# Minibinder swaps against a CYTH domain-containing protein from Acidimicrobiia

Target sequence: MEDRRPGSGRYARLEREQRWVLDSVPTEARPRAEIVDRYLLGTRLRLRRMTSSDGLVLKLGQKVRVEATDPERVMVTSIYLSPEEFDVLATLPAAEIAKSRFVLPWGTGALAVDRFHGRLRGLVLAEIELGADDELLDPPPFARADVTHDDRYSGGELASATASEIAALLQRWI

Starting binder sequence: MSAERKEQLAKYAFHLAQVLIDLDAMEEAREIYKALKKAKDSGSQEDFEALLRLAQEYSEKHGFPTLEEWLRRQ

In silico complex, binder last:
Amino acid sequence: MEDRRPGSGRYARLEREQRWVLDSVPTEARPRAEIVDRYLLGTRLRLRRMTSSDGLVLKLGQKVRVEATDPERVMVTSIYLSPEEFDVLATLPAAEIAKSRFVLPWGTGALAVDRFHGRLRGLVLAEIELGADDELLDPPPFARADVTHDDRYSGGELASATASEIAALLQRWI
Amino acid sequence: MSAERKEQLAKYAFHLAQVLIDLDAMEEAREIYKALKKAKDSGSQEDFEALLRLAQEYSEKHGFPTLEEWLRRQ
């Protein structure tokens, strides 16, 4: 019988990613989606609105680290929402981020390249999904820094970062 | 399958994998990516036919347009 804790549900899946900071979106990357994430305060829940050529996706997500100190491996559970359900959840206190997502074929997958807006303007992150047992990939040649294990670049941390923390993040790869 | 059809299928399969990611169907997306790379690397008719079958399976499962329907929208 499965343990009834966050991240242990029947539909939770392992997400494993490498992440890098970039100077800019690579010219070969193609626009994919516009994303607004609301990180619900005091929780591990994220409310996502994603608009693309394939329509609107509204979802509630939960991410739970497999090991508290390892941001590379996360159990993810997602629930798709109606617009009405989304609107109810959107009233909850949250920290918000907005980003444009681009995609670039890479190896046997794709890089998701996010250009952040608003308070995070100037930040560009690339990520790539890995299988549970895949070897780590070499950095793309346009990557400035590997931030896979830097908690400050997680969505929740970025959403709540102060102006001075953001300024420091934008200077880090020097 | 013609070279043009192979290129069209490759574009379709890549886009389908992105849709599968949006749906959190990550293992399916990974299968598509692997089949796509194998077909592109080999260029073989057999590998492109395998890619087509896989893409048709997942597009039907998730209600995504077929290759032909998707091409008409392009």

All structures and binding effects described here are computed predictions, not measurements.

## V19R + L23V

Both swaps fall in the binder's first helix, where Val19 rests against target Asp54 and the backbone of Leu23 hydrogen-bonds to target Tyr80. By the model, this candidate is far less likely to bind than the starting design, which remains the current lead. No reliable pose emerges, so the loss cannot be traced to either swap.

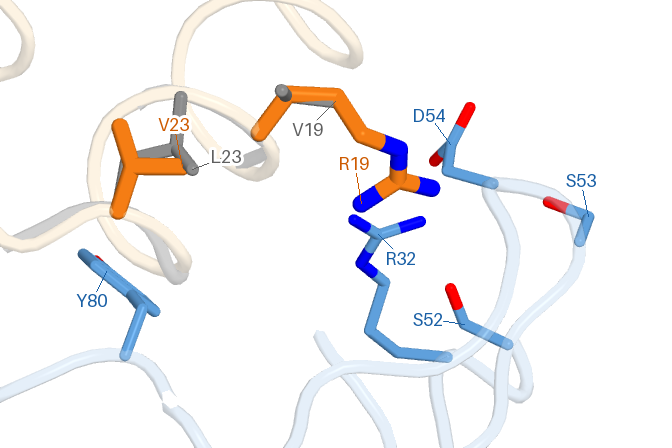
V19R + L23V overlaid on the earlier pose near target Arg32, Asp54 and Tyr80, with old side chains gray, new ones orange and target residues blue. These views use one predicted model apiece and draw its polar contacts as dashes; only those that persist from model to model count as bonds in the text.

## L23V + M26S

Leu23 reaches target Tyr80 through its backbone, while Met26, in the second helix, lies against target Arg13 and Glu129. The model rates this pair more likely to bind, and it becomes the current lead.

Val23 keeps the backbone bond, and Ser26 hydrogen-bonds to Glu129. Binder His15 stops packing against target Asp54, and binder Asp24 loses its backbone bond to Tyr80. A small hydroxyl plausibly suits this charged patch better than methionine, though the swaps are not tested separately.

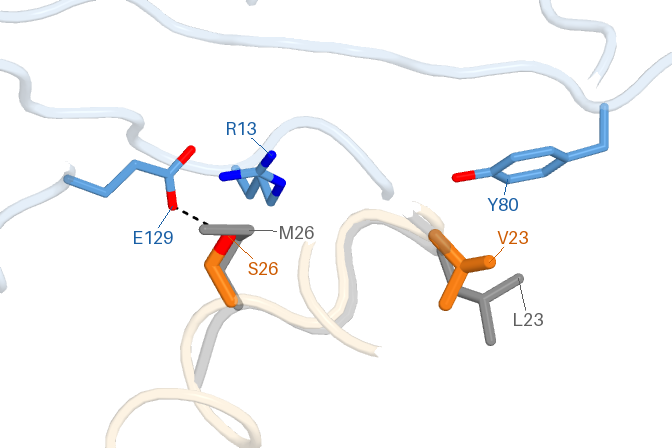
L23V + M26S with target Arg13, Tyr80 and Glu129.

## V19P + Y33F

Val19 now only grazes target Arg32 and Asp54. Tyr33, in the second helix, covers target Thr108, Gly109 and Ala110. Binding becomes much less likely in the model, and both swaps are dropped. The candidate has no dependable pose. Proline may disrupt the first helix, but the loss of the tyrosine hydroxyl could also matter.

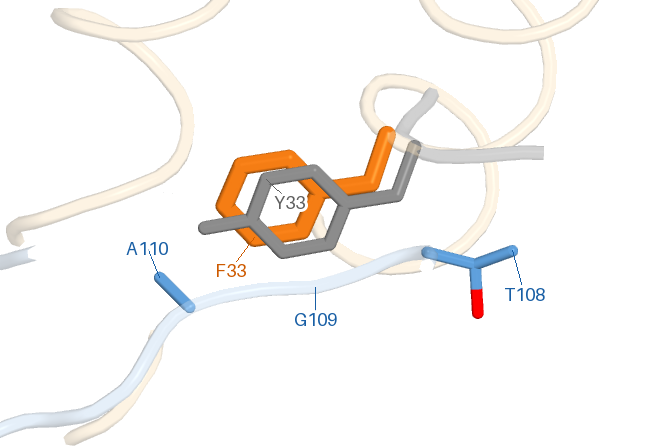
Y33F with target Thr108, Gly109 and Ala110.

## F14G + H15F

In the first helix, Phe14 sits on target Val103, Pro105 and Ala110, and His15 hydrogen-bonds to target Asp54. The modelled chance of binding falls sharply, so the current lead stands. The placement is too uncertain to read contacts from. Glycine probably leaves the hydrophobic patch uncovered, and phenylalanine cannot replace histidine's hydrogen bond.

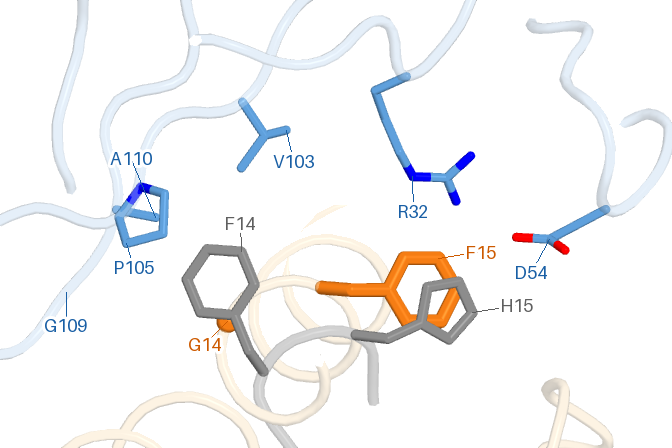
F14G + H15F with target Asp54, Val103, Pro105 and Ala110.

## F14L

This swap alone replaces the ring covering target Val103, Pro105 and Ala110 with a smaller hydrophobic side chain. The candidate is far less likely to bind, by the model, and is set aside. Leu14 reaches only Pro105, suggesting that the patch needs the ring's breadth as well as its hydrophobicity.

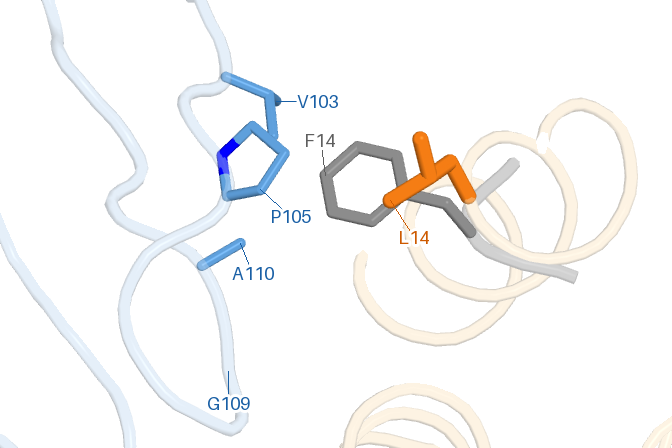
F14L with target Val103, Pro105 and Ala110.

## R30K

Arg30, in the current lead's second helix, forms a salt bridge with target Glu129 and lies along target Leu130 and Gly131. With lysine here, the model finds binding much less likely, and arginine stays. Lys30 retains the salt bridge and packs against Glu129, but misses the other two residues. Arginine's longer reach and flat guanidinium group appear to supply packing that charge alone cannot.

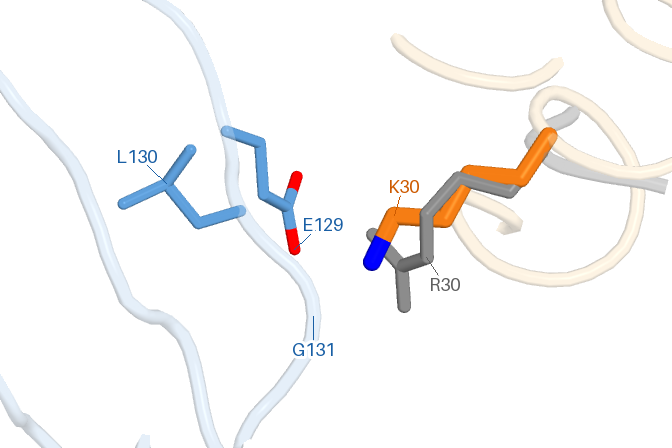
R30K with target Glu129, Leu130 and Gly131.

## D22E + Y33I

Asp22, in the first helix, forms a salt bridge with target Arg32 and touches target Met50. Tyr33 covers the target's Thr108 to Ala110 stretch. This candidate is predicted to be far less likely to bind and is not kept. No trustworthy pose is found. The longer acid may misplace its charge, or isoleucine may cover less surface than the ring.

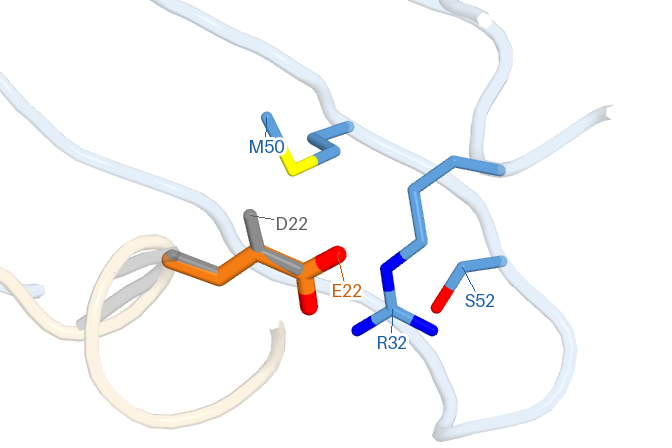
D22E overlaid on the earlier pose near target Arg32 and Met50.

## D22F + R30S

These swaps replace two salt-bridging residues: Asp22, paired with target Arg32, and Arg30, paired with target Glu129. The predicted likelihood of binding drops steeply, leaving the current lead unchanged. The model cannot place the binder with confidence. Removing both charges is a likely cause, though their shares are unknown.

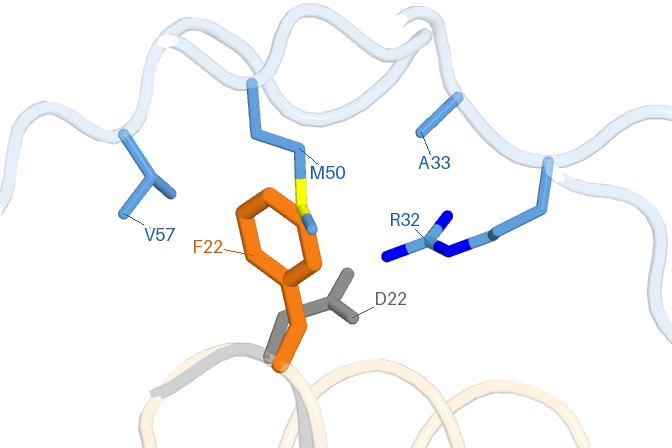
D22F overlaid on the earlier pose near target Arg32, Met50 and Val57.

## V19R + K34R

Val19 brushes target Arg32 and Asp54, while Lys34, in the second helix, has no lasting target contact. By the model, the candidate is more likely to bind, and it takes over as the current lead.

Arg19 packs against Asp54, forms a salt bridge with it and hydrogen-bonds to its backbone. Arg34 still makes no steady contact. The new charge pair is the likelier source of the gain, although it is not isolated. The first candidate also had Arg19 and Val23, but lacked Ser26 and Arg34. Context evidently matters, and the contacts do not explain why.

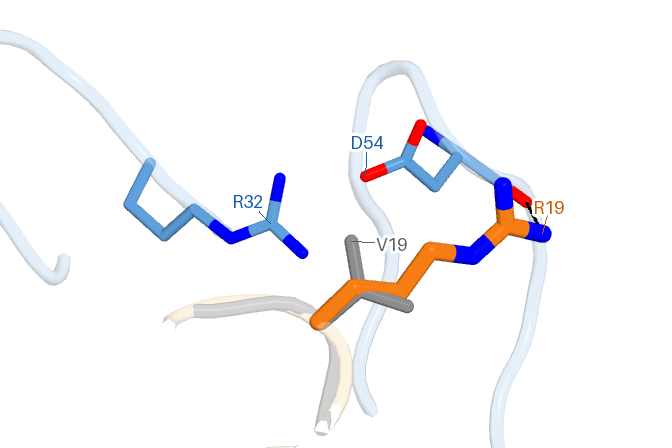
V19R with target Arg32 and Asp54.

## I21Q

Ile21, in the first helix, has no consistent contact with the target. Glutamine makes the binder more likely to bind in the model, and this candidate becomes the current lead. Gln21 barely reaches target Glu129, but binder Ser26 gains a hydrogen bond to target Arg13. The benefit may be indirect, with a polar neighbor helping the binder settle against this charged patch.

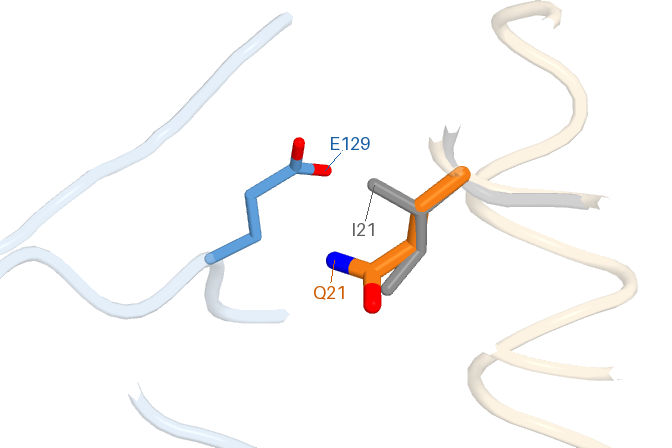
I21Q with target Glu129.

## H15W + R30W

His15 hydrogen-bonds to target Asp54, and Arg30 engages target Glu129, Leu130 and Gly131. The double tryptophan candidate comes out far less likely to bind, by the model, and is discarded. Its pose is unresolved. Bulky rings may crowd these polar sites, and Trp30 has no charge to offer Glu129.

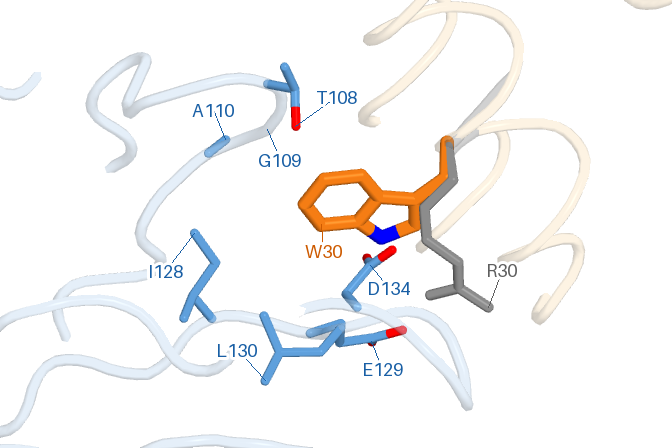
R30W overlaid on the earlier pose near target Ala110, Glu129 and Leu130.

## R19N + K37N

Arg19 forms a salt bridge with target Asp54, while Lys37, in the second helix, rests on target Gly107 and Thr108. The model judges binding much less likely, so both original residues stay.

Asn19 still touches Asp54 and hydrogen-bonds to target Arg32, but the salt bridge is gone. Asn37 only skims Gly107 and Thr108. Although binder His15 regains packing against Asp54, the shorter, neutral side chains seem to give up more than they recover.

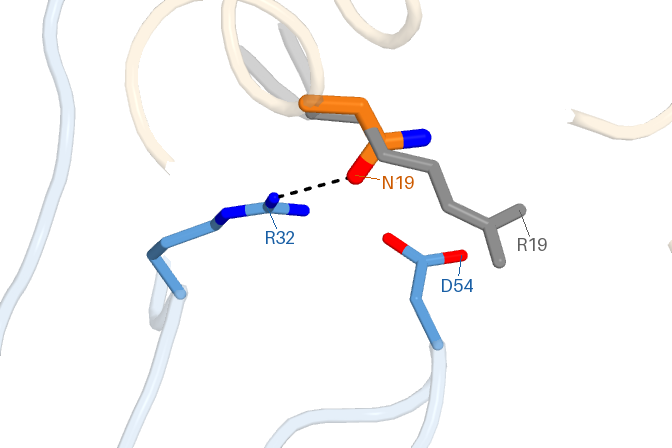
R19N with target Arg32 and Asp54.

## Q18R + V23A

Gln18, in the first helix, lies against target Arg32 and Val103, and Val23 bonds to target Tyr80 through its backbone. This pair is far less likely to bind according to the model and is not carried forward. No convincing pose results. Arg18 could be repelled by Arg32, but an effect of the smaller Ala23 cannot be excluded.

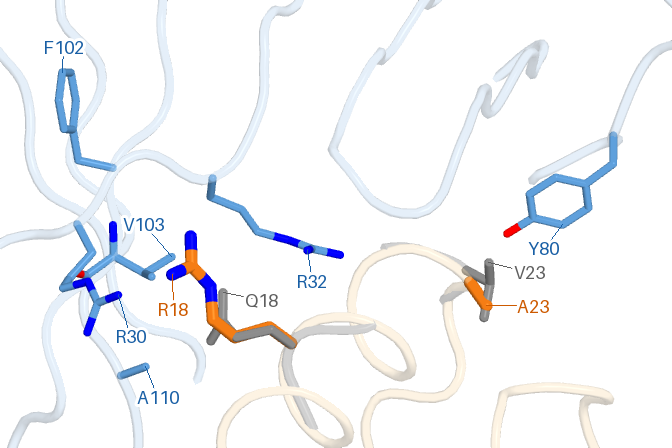
Q18R + V23A overlaid on the earlier pose near target Arg32, Tyr80 and Val103.

## F14L with Arg19, Gln21 and Arg34 present

In the current lead, Phe14 still spans target Val103, Pro105 and Ala110. Leucine again makes binding much less likely in the model, and phenylalanine is retained. As before, only the Pro105 contact survives, which suggests that gains elsewhere do not relax the need for broad coverage here.

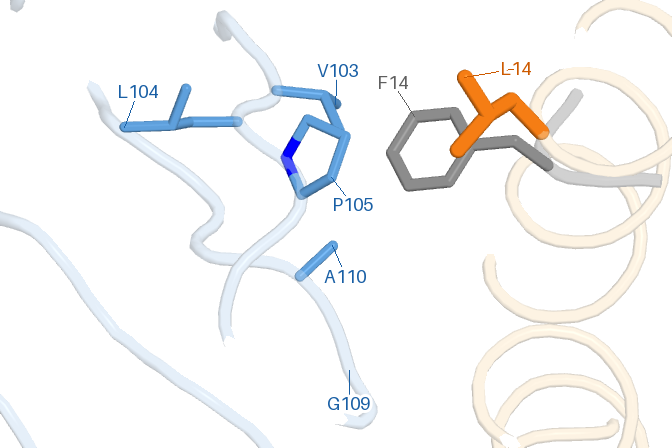
F14L with target Val103, Pro105 and Ala110.

## F14L + D24N

The swap at Phe14, over the target's hydrophobic patch, is joined by one in the loop between the first two helices. There, Asp24 forms salt bridges with target Arg13 and Lys59 and hydrogen bonds with target Ser78 and Tyr80. It also packs against Arg13, with a backbone hydrogen bond between them.

The computed likelihood of binding is far lower, and the current lead holds. No firm pose is available. F14L already causes a large loss alone, so this says little about Asn24.

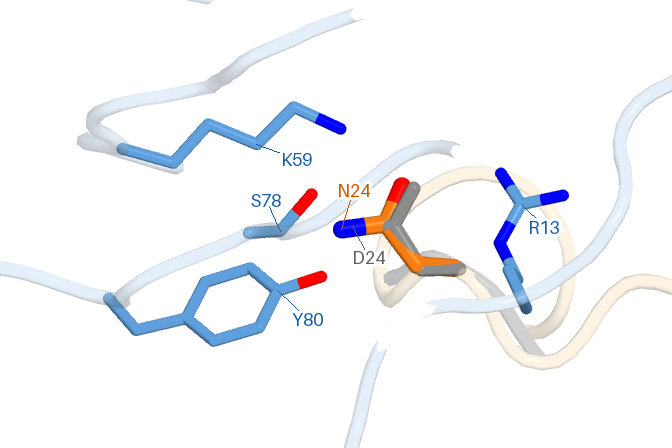
D24N overlaid on the earlier pose near target Arg13, Lys59, Ser78 and Tyr80.

## D24N + K37R

Asp24 ties together target Arg13, Lys59, Ser78 and Tyr80, while Lys37 lies on target Gly107 and Thr108. By the model, this candidate is much less likely to bind, and neither swap is kept.

Asn24 hydrogen-bonds to Lys59 and Ser78 but loses both salt bridges and the Tyr80 bond. Binder Ser26 also lets go of Arg13. In return, Arg37 bonds to the Gly107 backbone and packs on Thr108, and binder Val23 packs against Tyr80. The missing negative charge is the likelier cause, although D24N is never tested alone.

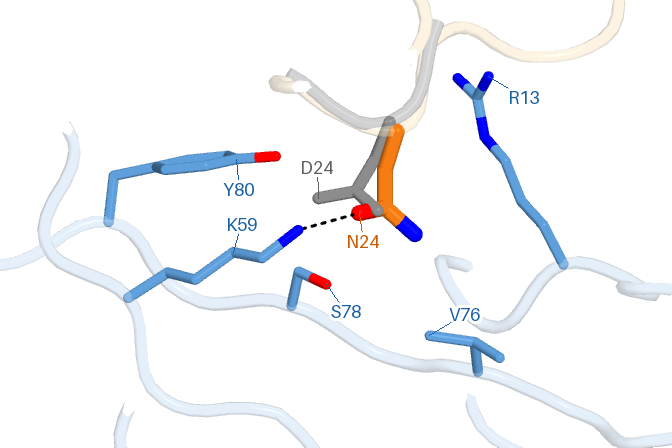
D24N with target Arg13, Lys59, Ser78 and Tyr80.

## S26F + Q45E

Ser26 hydrogen-bonds to target Arg13 and Glu129. Gln45, in the third helix, makes no steady target contact. The model puts this candidate far below the current lead in likelihood of binding, so it is dropped.

Phe26 packs against both target residues without hydrogen-bonding, and Glu45 stays clear of the target. Binder Asp24 loses its salt bridge and backbone bond with Arg13, and binder Arg30 loses its salt bridge with Glu129. The ring probably disturbs this polar network, consistent with the earlier gain when serine replaced methionine.

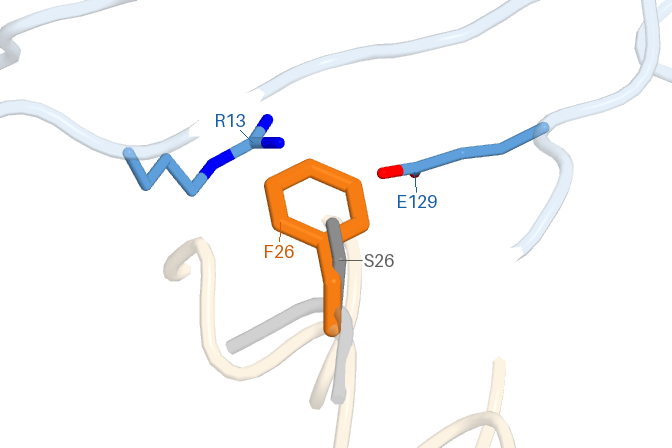
S26F with target Arg13 and Glu129.

## The resulting design

The best design carries V19R + I21Q + L23V + M26S + K34R. By the model, it is far more likely to bind than the starting design, and its interface is confidently predicted.

Final binder sequence: MSAERKEQLAKYAFHLAQRLQDVDASEEAREIYRALKKAKDSGSQEDFEALLRLAQEYSEKHGFPTLEEWLRRQ

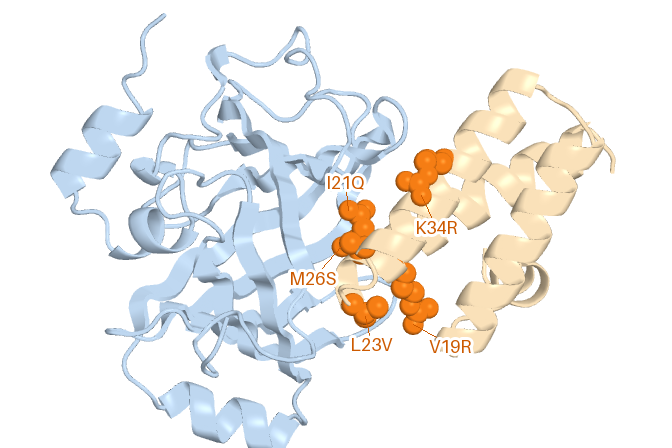
The whole final complex, with the target pale blue, the binder pale orange and side chains that differ from the start as orange spheres.

## What this target wants from a binder

The predictions favor a broad aromatic ring at binder position 14, covering target Val103, Pro105 and Ala110, and arginine at 30, which pairs with target Glu129 while packing along Leu130 and Gly131. Single swaps to leucine and lysine, respectively, give the clearest evidence for these preferences.

Mostly from paired swaps, the predictions also favor matched charges: binder Asp24 between target Arg13 and Lys59, binder Asp22 against target Arg32, and binder Arg19 against target Asp54. Position 26 appears to need a small hydrogen-bonding side chain, and glutamine is preferred to isoleucine at nearby position 21. Binder His15, Gln18, Tyr33, Lys37 and the Val23 backbone complete the interface, though their individual importance is unresolved.

The predictions argue against shrinking Phe14, neutralizing the salt bridges or putting bulky rings into polar sites. More tentatively, they disfavor proline within the first helix and a positive charge at binder position 18, beside target Arg32.